The target was the Smr domain-containing protein from Vibrio.

Target sequence: MLLESIRAATYEPAIRFKTDVTEARQRVVDFAIAEVRKKAEQGETVTVLTLDHIVNARYRLVDWLRSYFIKEGFSFSVSSTPERVTVIIRW

Starting antibody Fv, numbered sequentially along each chain: VH: QVQLVQSGAEVKKPGSSVKVSCKASGGSFSIYFIHWVRQAPGQGLEWIGRILPDDGTTNYNQKFKGRATITADKSTSTAYMELSSLRSEDTAVYYCAREQLLFNLTLAYWGQGTLVTVSS VL: QIQLTQSPSSLSASVGDRVTITCSASSSVSSMYWYQQKPGKAPKAWIYYASNLESGVPSRFSGSGSGTDYTLTISSLQPEDFATYYCQQHYNGLATFGGGTKVEIK

The predicted pose of the binder on its target:
């Protein structure tokens, strides 16, 4: 009990960052799924999304999205410029 | 639900500084950019800058570089904007706003605004 | 820095009219965002990625455009659409707002 409490306080910054990463990744997956469904309901077979480079680099969002959508059987491609990351999801 | 609550109205003299606070609740604070936008009476929206609370990364409108300082305190989920060397043309409502999602850079959540009046 | 020019700066139209607002960027942008603001209120997010309506936005609103030229259209103007509309873009960590278009109902 006391030792666990002391260790939790010691490592709280790293635990908080891991929690932030998990939430950021879940939010981008949830958004991407919603956009795919919205476009599919409109008769489209592609959606294009853009990311800020800073948040992508911080939380590795594109790598996470690629893993999710490839596993689910989608086509996934990325176009990067110094200013922005563009993700293209096709089905 | 995300809420942004700002500090109260301020009256300032030219040459002084003002620091406006923006307390966030109802969601994660660290992973979303907080933006500062102002609106002078009868005028349009003017972007001041933004901060990522996680690591303190900031971007500023060049017009405000040297005068505006945006900071964040993760322990209180509060962002701050300080504007120095105030002039009468700095009289405006100052808003904080948070991006909706990490993809959707829309400023979806807005504070109620803080009127800053600069008069001699 | 990218400049956004909105046109017209203001307009008056009747209920039921089709209204079109334009936003032109000084150089190509990847997307455009739109906000509605009523007097005395903070802006509300309205359209994202040029053409996607935010939740709760009536289907009479639409957005289109790419590159430098973007539009917001109201297919059948309603009394509650009285507001000022702003376009906004993000580029290289910097944001810019257009000058706004005030829509008045006759």
């Amino acid at each position: 009990m006391l030792l666990e409490s002391i260790r939790a306080a010691t490592y709280e910054p790293a635990i908080r960052f891991k929690t932030d990463v998990t939430e950021a990744r879940q939010r981008v997956v949830d958004f991407a799924i919603a956009e795919v469904r919205k476009k599919a309901e409109q008769g489209e077979t592609v959606t294009v999304l853009t990311l800020d480079h800073i948040v992508n680099a911080r939380y590795r969002l594109v790598d996470w999205l690629r893993s999710y959508f490839i596993k689910e059987g989608f086509s996934f491609s990325v176009s990067s410029t110094p200013e922005r990351v563009t993700v293209i999801i096709r089905w | 639900q995300v809420q942004l609550v700002q500090s109260g109205a301020e009256v300032k003299k030219p040459g002084s500084s003002v620091k406006v606070s923006c307390k966030a609740s109802g969601g994660s604070f660290s992973i979303y950019f907080i933006h500062w936008v102002r609106q002078a009476p009868g005028q349009g929206l003017e972007w001041i800058g933004r901060i990522l609370p996680d690591d303190g990364t900031t971007n500023y409108n060049q017009k405000f570089k040297g005068r505006a300082t945006i900071t964040a305190d993760k322990s209180t989920s509060t962002a701050y904007m300080e504007l120095s060397s105030l002039r009468s043309e700095d009289t405006a409502v100052y808003y904080c706003a948070r991006e909706q999602l990490l993809f959707n850079l829309t400023l979806a959540y807005w504070g109620q605004g803080t009127l800053v009046t600069v008069s001699s | 820095q990218i400049q956004l020019t909105q046109s017209p700066s203001s307009l008056s139209a009747s209920v039921g009219d089709r209204v079109t607002i334009t936003c032109s960027a000084s150089s190509s942008v990847s997307s455009m965002y739109w906000y509605q603001q009523k007097p005395g209120k903070a802006p509300k997010a309205w359209i994202y990625y040029a053409s996607n309506l935010e939740s709760g936005v009536p289907s009479r609103f639409s957005g289109s455009g790419s590159g430098t030229d973007y539009t917001l259209t109201i297919s059948s103007l309603q009394p509650e659409d009285f507001a000022t509309y702003y376009c906004q873009q993000h580029y290289n960590g910097l944001a810019t707002f257009g000058g706004g278009t005030k829509v008045e109902i006759k």

All structures and binding outcomes here are computed predictions, and none was measured in an assay.

The first design made the mutation heavy I31→N in CDR-H1 and was a far poorer predicted binder than its parent, the starting antibody. The isoleucine had rested against D20, E23, A24 and Y59 on the target's helices. With asparagine, the antibody could not be placed reliably, which suggested that this spot suited a branched hydrocarbon better than a polar amide.

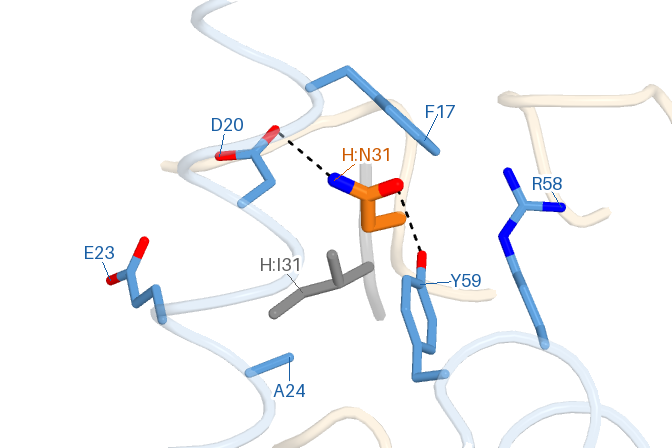
Heavy I31→N, with the old side chain in gray, the new one in orange and target residues, including D20, E23, A24 and Y59, in blue. Here and below, any dashes link polar atoms that lie close in one sampled model; only those that persist from model to model count as bonds in the text.

Heavy Q100→G, in CDR-H3, gave a better predicted binder and became the parent. Neither glutamine nor glycine kept a lasting contact with the target, so the contacts did not explain the gain. Glycine allows more backbone shapes and may have helped the loop settle.

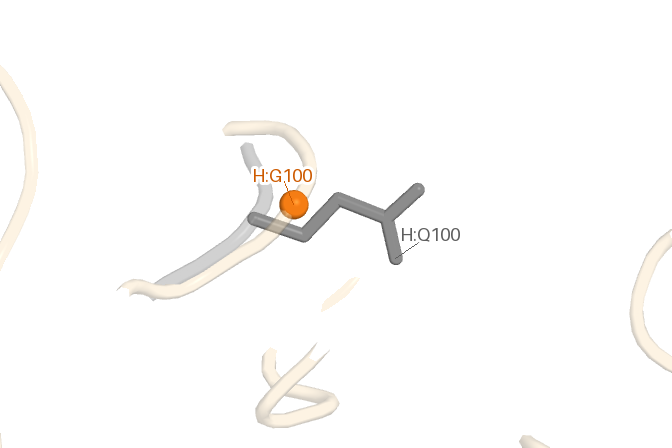
Heavy Q100→G, with no target residue near enough to draw.

Pairing heavy I31→N with light S30→N in CDR-L1 made a much poorer predicted binder. In the parent, heavy I31 occupied its helical patch and light S30 lay against target R84, but the variant had no dependable binding position. The heavy mutation had already been damaging alone and could have accounted for this result.

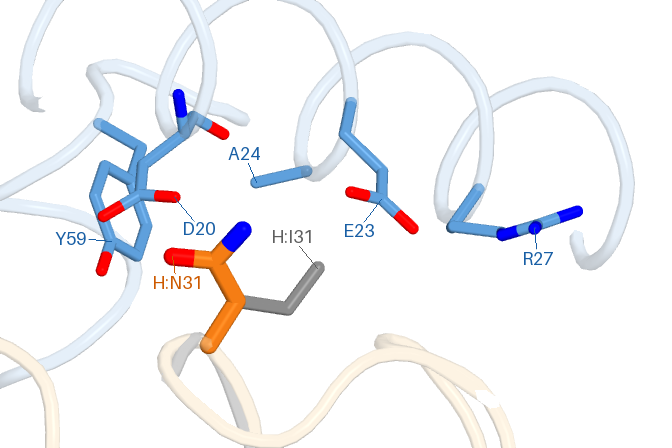
Heavy I31→N, overlaid on the parent's pose beside target D20, E23, A24 and Y59.

The next design combined heavy F33→Y and F103→V with light L53→Y and H90→G, and it was a far poorer predicted binder. Heavy F33 had touched target I54 and V55, while heavy F103 had filled a largely hydrophobic pocket formed by target V28, F31, L49, T50, L51 and L65. Light L53 had made a backbone hydrogen bond to target K38, and light H90 had grazed target D52. No convincing complex emerged, and no single mutation could be blamed.

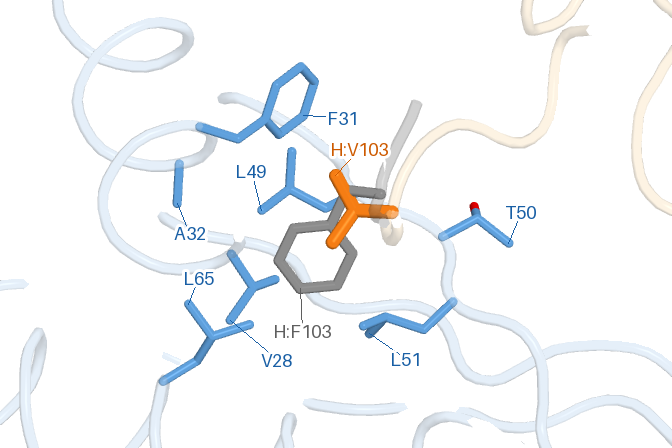
Heavy F103→V among target V28, F31, L49, L51 and L65.

With heavy F103→W alone, the antibody was a poorer predicted binder. Tryptophan kept target V28, F31 and L51 and reached R27, but gave up L49, T50 and L65. Heavy N104 also lost target F31, and light N92 lost target E83. The larger ring probably could not sit as deeply in the pocket.

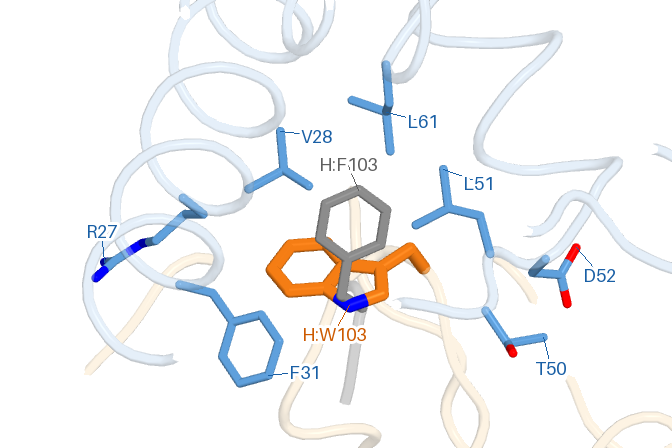
Heavy F103→W near target R27, V28, F31 and L51.

Heavy D54→S and L102→F, together with light L53→I and N92→D, produced a poorer predicted binder. In CDR-H2, serine hydrogen-bonded to target D20 and Y59 and removed a close pair of negative charges, but forfeited the aspartate's salt bridge to target R58. Heavy F102 met target F31 in place of the leucine's A24, V28 and V55, and the new light residues only brushed target K38 and E83. New contacts elsewhere apparently did not make up for the losses.

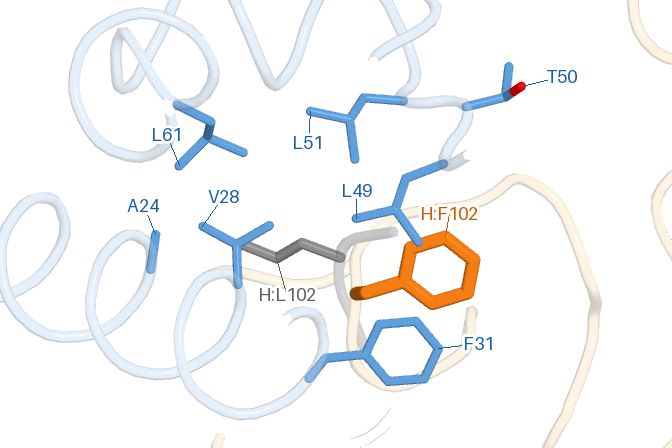
Heavy L102→F near target A24, V28 and F31.

Four mutations in CDR-H3, heavy G100→Q, F103→S, N104→I and L105→A, yielded a better predicted binder, and all were carried forward. The restored heavy Q100 had no persistent contact, and heavy A105 gave up a faint one with target D52. Heavy S103 kept only target F31 and L49 from the pocket, heavy I104 stayed against F31, and heavy L52 picked up target V55. These contacts did not readily explain the gain, but an aromatic ring at heavy 103 was evidently dispensable in this version of the loop.

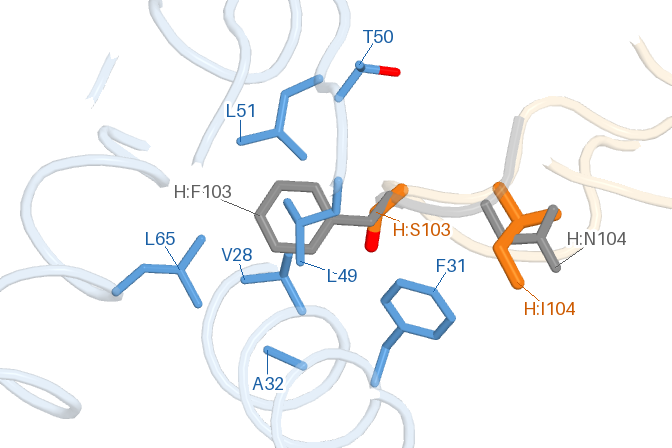
Heavy F103→S and N104→I beside target V28, F31, L49 and L51.

Heavy F33→R in CDR-H1 was a far poorer predicted binder than this new parent. Phenylalanine had covered target D52, I54 and V55, whereas arginine only formed a salt bridge to D52, and heavy R50 lost its own bridge to that residue. The new charge seemed to displace an existing partner while sacrificing hydrophobic contact.

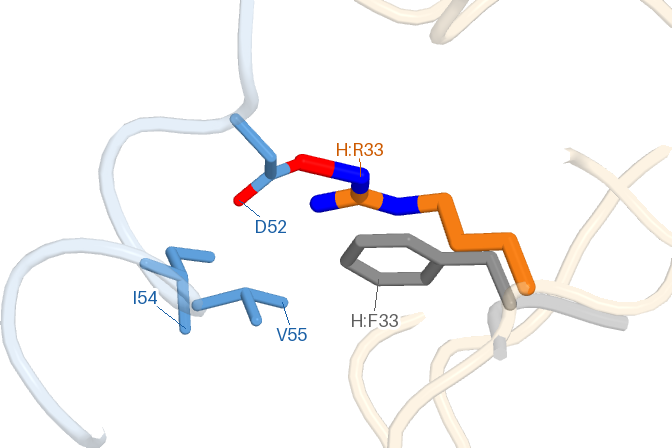
Heavy F33→R facing target D52, I54 and V55.

A design carrying heavy R50→Y, D54→L and L102→F plus light N52→L came out as a much poorer predicted binder. Heavy R50 and D54 had formed salt bridges to target D52 and R58, heavy L102 had touched target A24, and light N52 had skimmed target K39. The variant could not be positioned with any certainty. Removing both bridges was a plausible cause, though this design did not isolate it.

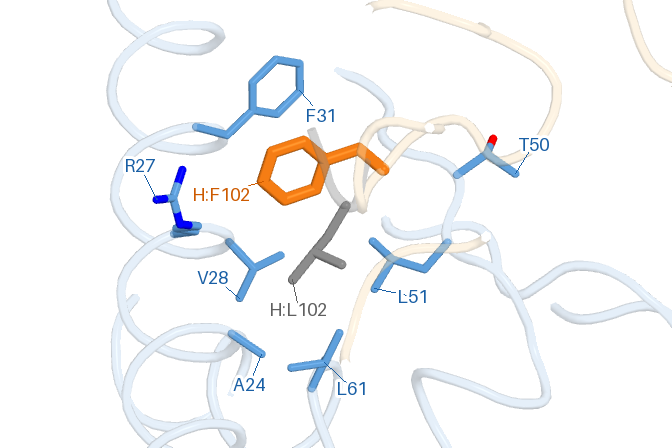
Heavy L102→F with target A24, R27, V28 and F31.

Heavy L101→I left predicted binding about the same, and the parent was retained. Both isomers lay against target F31. Nearby, heavy L102 gained target L61, and heavy S103 gained target L51 and a backbone hydrogen bond with target D52, without any clear benefit. In this loop arrangement, either side-chain shape seemed to serve.

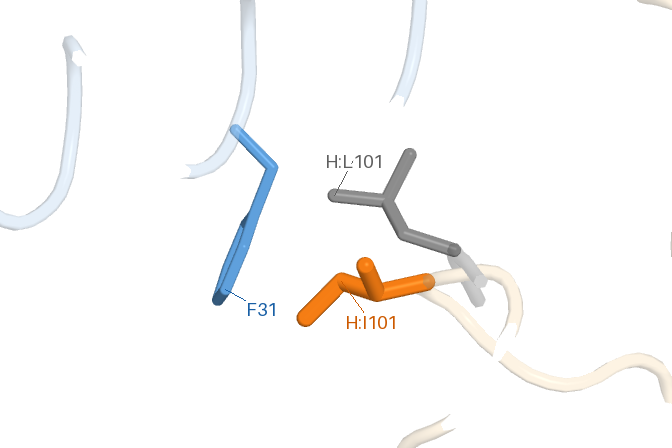
Heavy L101→I next to target F31.

Combining heavy I104→T with light A95→I in CDR-L3 gave a better predicted binder, which became the parent. Threonine touched target F31 as isoleucine had, and light position 95 made no sustained target contact either way. The gains appeared elsewhere: heavy L102 reached target L49, light V29 met target E83, and light Y33 hydrogen-bonded to target T50. One or both mutations may have acted indirectly, by adjusting how the loops sat.

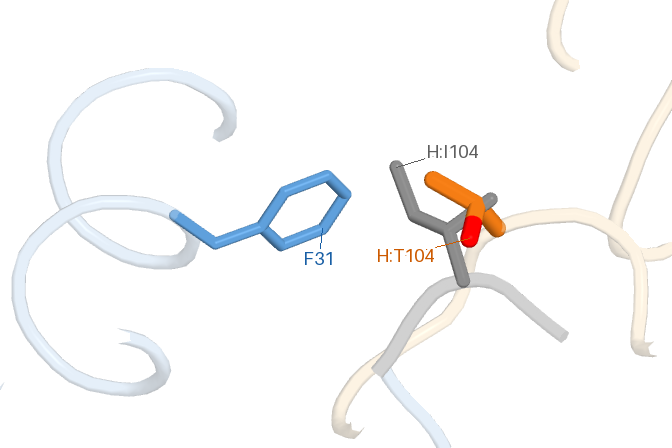
Heavy I104→T next to target F31.

Heavy L52→E with light Y48→F, L53→I and Y91→G resulted in a far poorer predicted binder. In the parent, heavy L52 leaned on target V55, the light framework residue Y48 hydrogen-bonded to target E35, the light L53 backbone bonded to target K38, and light Y91 covered target P82 and E83. The variant gave no trustworthy complex. A charge beside valine, a missing hydroxyl and a deleted ring could each have contributed.

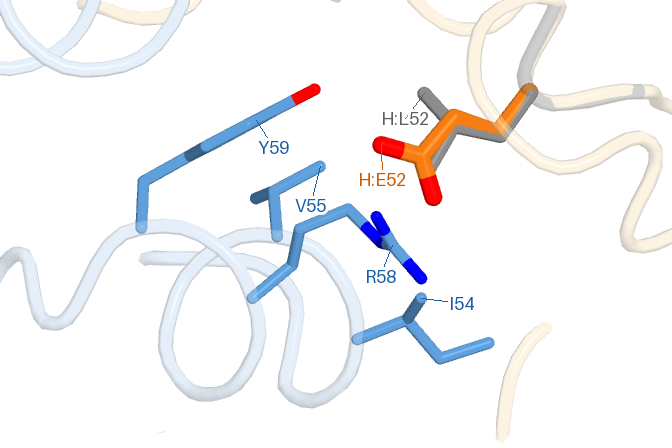
Heavy L52→E, overlaid on the parent's pose near target I54, V55, R58 and Y59.

On its own, heavy R50→Y in CDR-H2 made a much poorer predicted binder. The salt bridge to target D52 gave way to a glancing contact with target I54, while heavy T104 lost target F31 and light V29 lost target E83. A neutral ring cannot balance an aspartate, so the result pointed to a need for positive charge here.

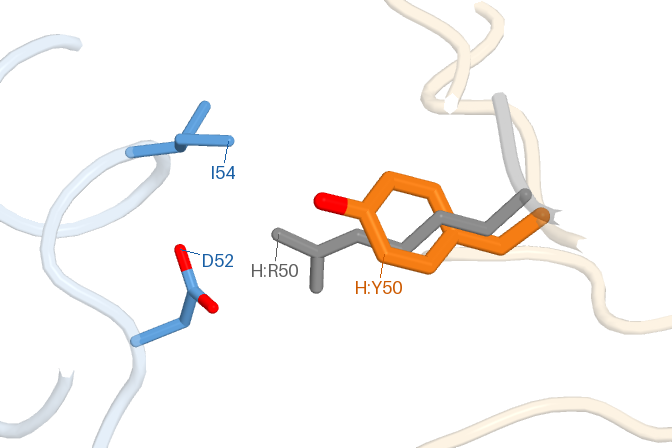
Heavy R50→Y beside target D52 and I54.

The light chain mutations S28→H, S31→N, Y91→D and N92→L together gave a far poorer predicted binder. The first two positions had at most marginal contacts before and after. Light D91 put a negative charge near target E83, where tyrosine had covered both that residue and P82. Light L92 touched E83 but lacked the asparagine's backbone hydrogen bond to P82. Repulsion and a looser fit against this target loop were likely contributors.

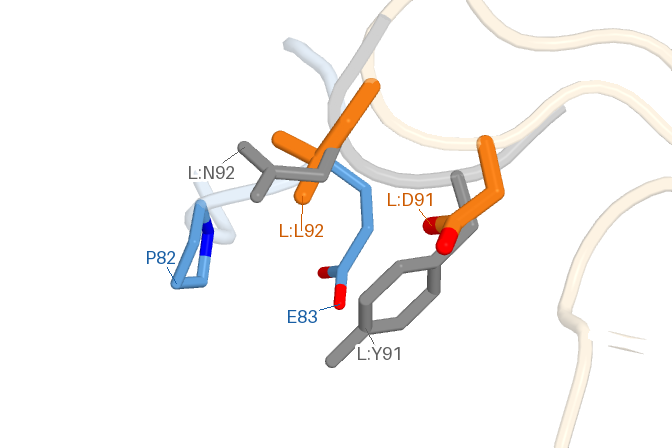
Light N92→L and Y91→D at target P82 and E83.

When heavy R50→M was paired with light Y49→H in CDR-L2, the design was a much poorer predicted binder. It removed the arginine that bridged to target D52 and the tyrosine that lay across V48 and T50 on a target strand, and no reliable binding position remained. This agreed with the other heavy R50 replacements, although the histidine's share was unknown.

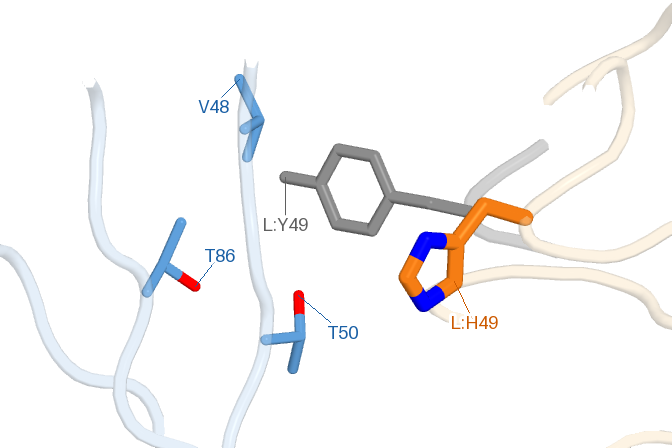
Light Y49→H near target V48, T50 and T86.

Heavy L101→I, this time with light S28→T, V29→T and Y91→K, was a far poorer predicted binder. In this parent, heavy L101 nestled against target A24, V28 and V55, while isoleucine met F31 instead. Heavy L102 lost target L49 and L65, and heavy S103 lost its backbone bond to target T50. Neither light threonine held on to target E83, and light K91 kept E83 but not P82. A previously neutral swap may have become costly once the loop sat differently, but the light mutations could also have been responsible.

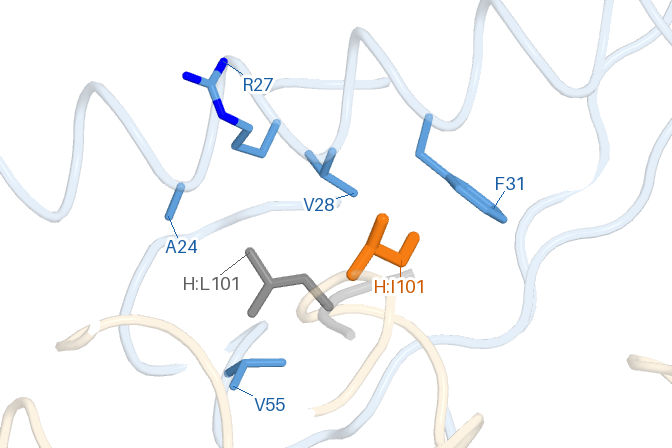
Heavy L101→I among target A24, V28, F31 and V55.

Heavy I31→H produced a much poorer predicted binder. Histidine kept target D20 and Y59, adding a hydrogen bond to Y59 and a contact with V21, but left E23 and A24. The antibody shifted, and heavy S28, F33 and L52 lost their respective contacts with target E23, I54 and V55. As with asparagine, a more polar residue of different shape seemed unable to seat CDR-H1 as isoleucine did.

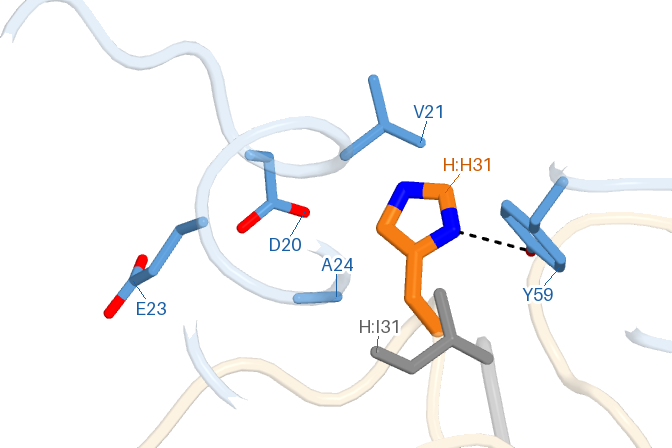
Heavy I31→H with target D20, V21, E23, A24 and Y59.

The best design overall was the one that added heavy I104→T and light A95→I. It differed from the start by heavy F103→S, N104→T and L105→A and light A95→I, and was a far better predicted binder with a confidently modelled interface.

Its sequence: VH: QVQLVQSGAEVKKPGSSVKVSCKASGGSFSIYFIHWVRQAPGQGLEWIGRILPDDGTTNYNQKFKGRATITADKSTSTAYMELSSLRSEDTAVYYCAREQLLSTATLAYWGQGTLVTVSS VL: QIQLTQSPSSLSASVGDRVTITCSASSSVSSMYWYQQKPGKAPKAWIYYASNLESGVPSRFSGSGSGTDYTLTISSLQPEDFATYYCQQHYNGLITFGGGTKVEIK

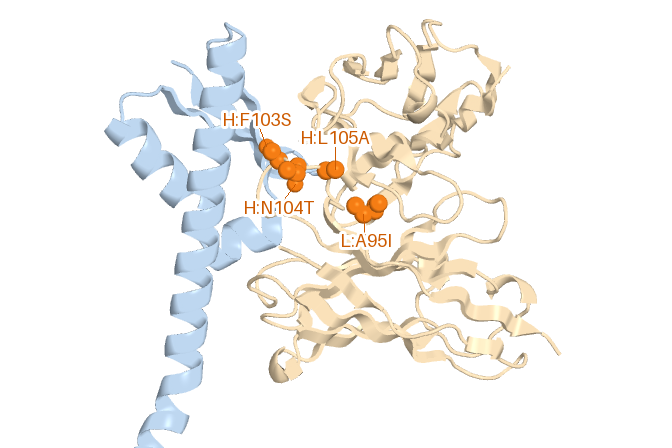
The whole final complex, with the target in pale blue, the binder in pale orange and side chains that differ from the start as orange spheres.

Against this target, the predictions favored hydrophobic side chains along the helices: heavy I31 at target A24 and Y59, and heavy F33 and L52 around target V55. In the best CDR-H3, heavy L101 covered target A24, V28 and V55, and heavy L102 filled the pocket lined by target F31, L49, L51 and L65. Small residues followed, with the heavy S103 backbone bonded to target T50.

They also favored matched charges, with heavy R50 opposite target D52 and heavy D54 and D55 opposite target R58. Light Y48, Y49 and Y91 engaged target E35, the V48 and T50 strand, and the P82 and E83 loop, respectively. Support for those tyrosines and heavy L52, D54 and L102 came only from contacts and combined mutations, and heavy D55 was never varied.

The predictions argued most directly against asparagine or histidine at heavy 31, arginine at heavy 33 and loss of the arginine at heavy 50, with a smaller penalty for tryptophan at heavy 103. More tentatively, they argued against phenylalanine at heavy 102 and acidic side chains facing target V55 or E83.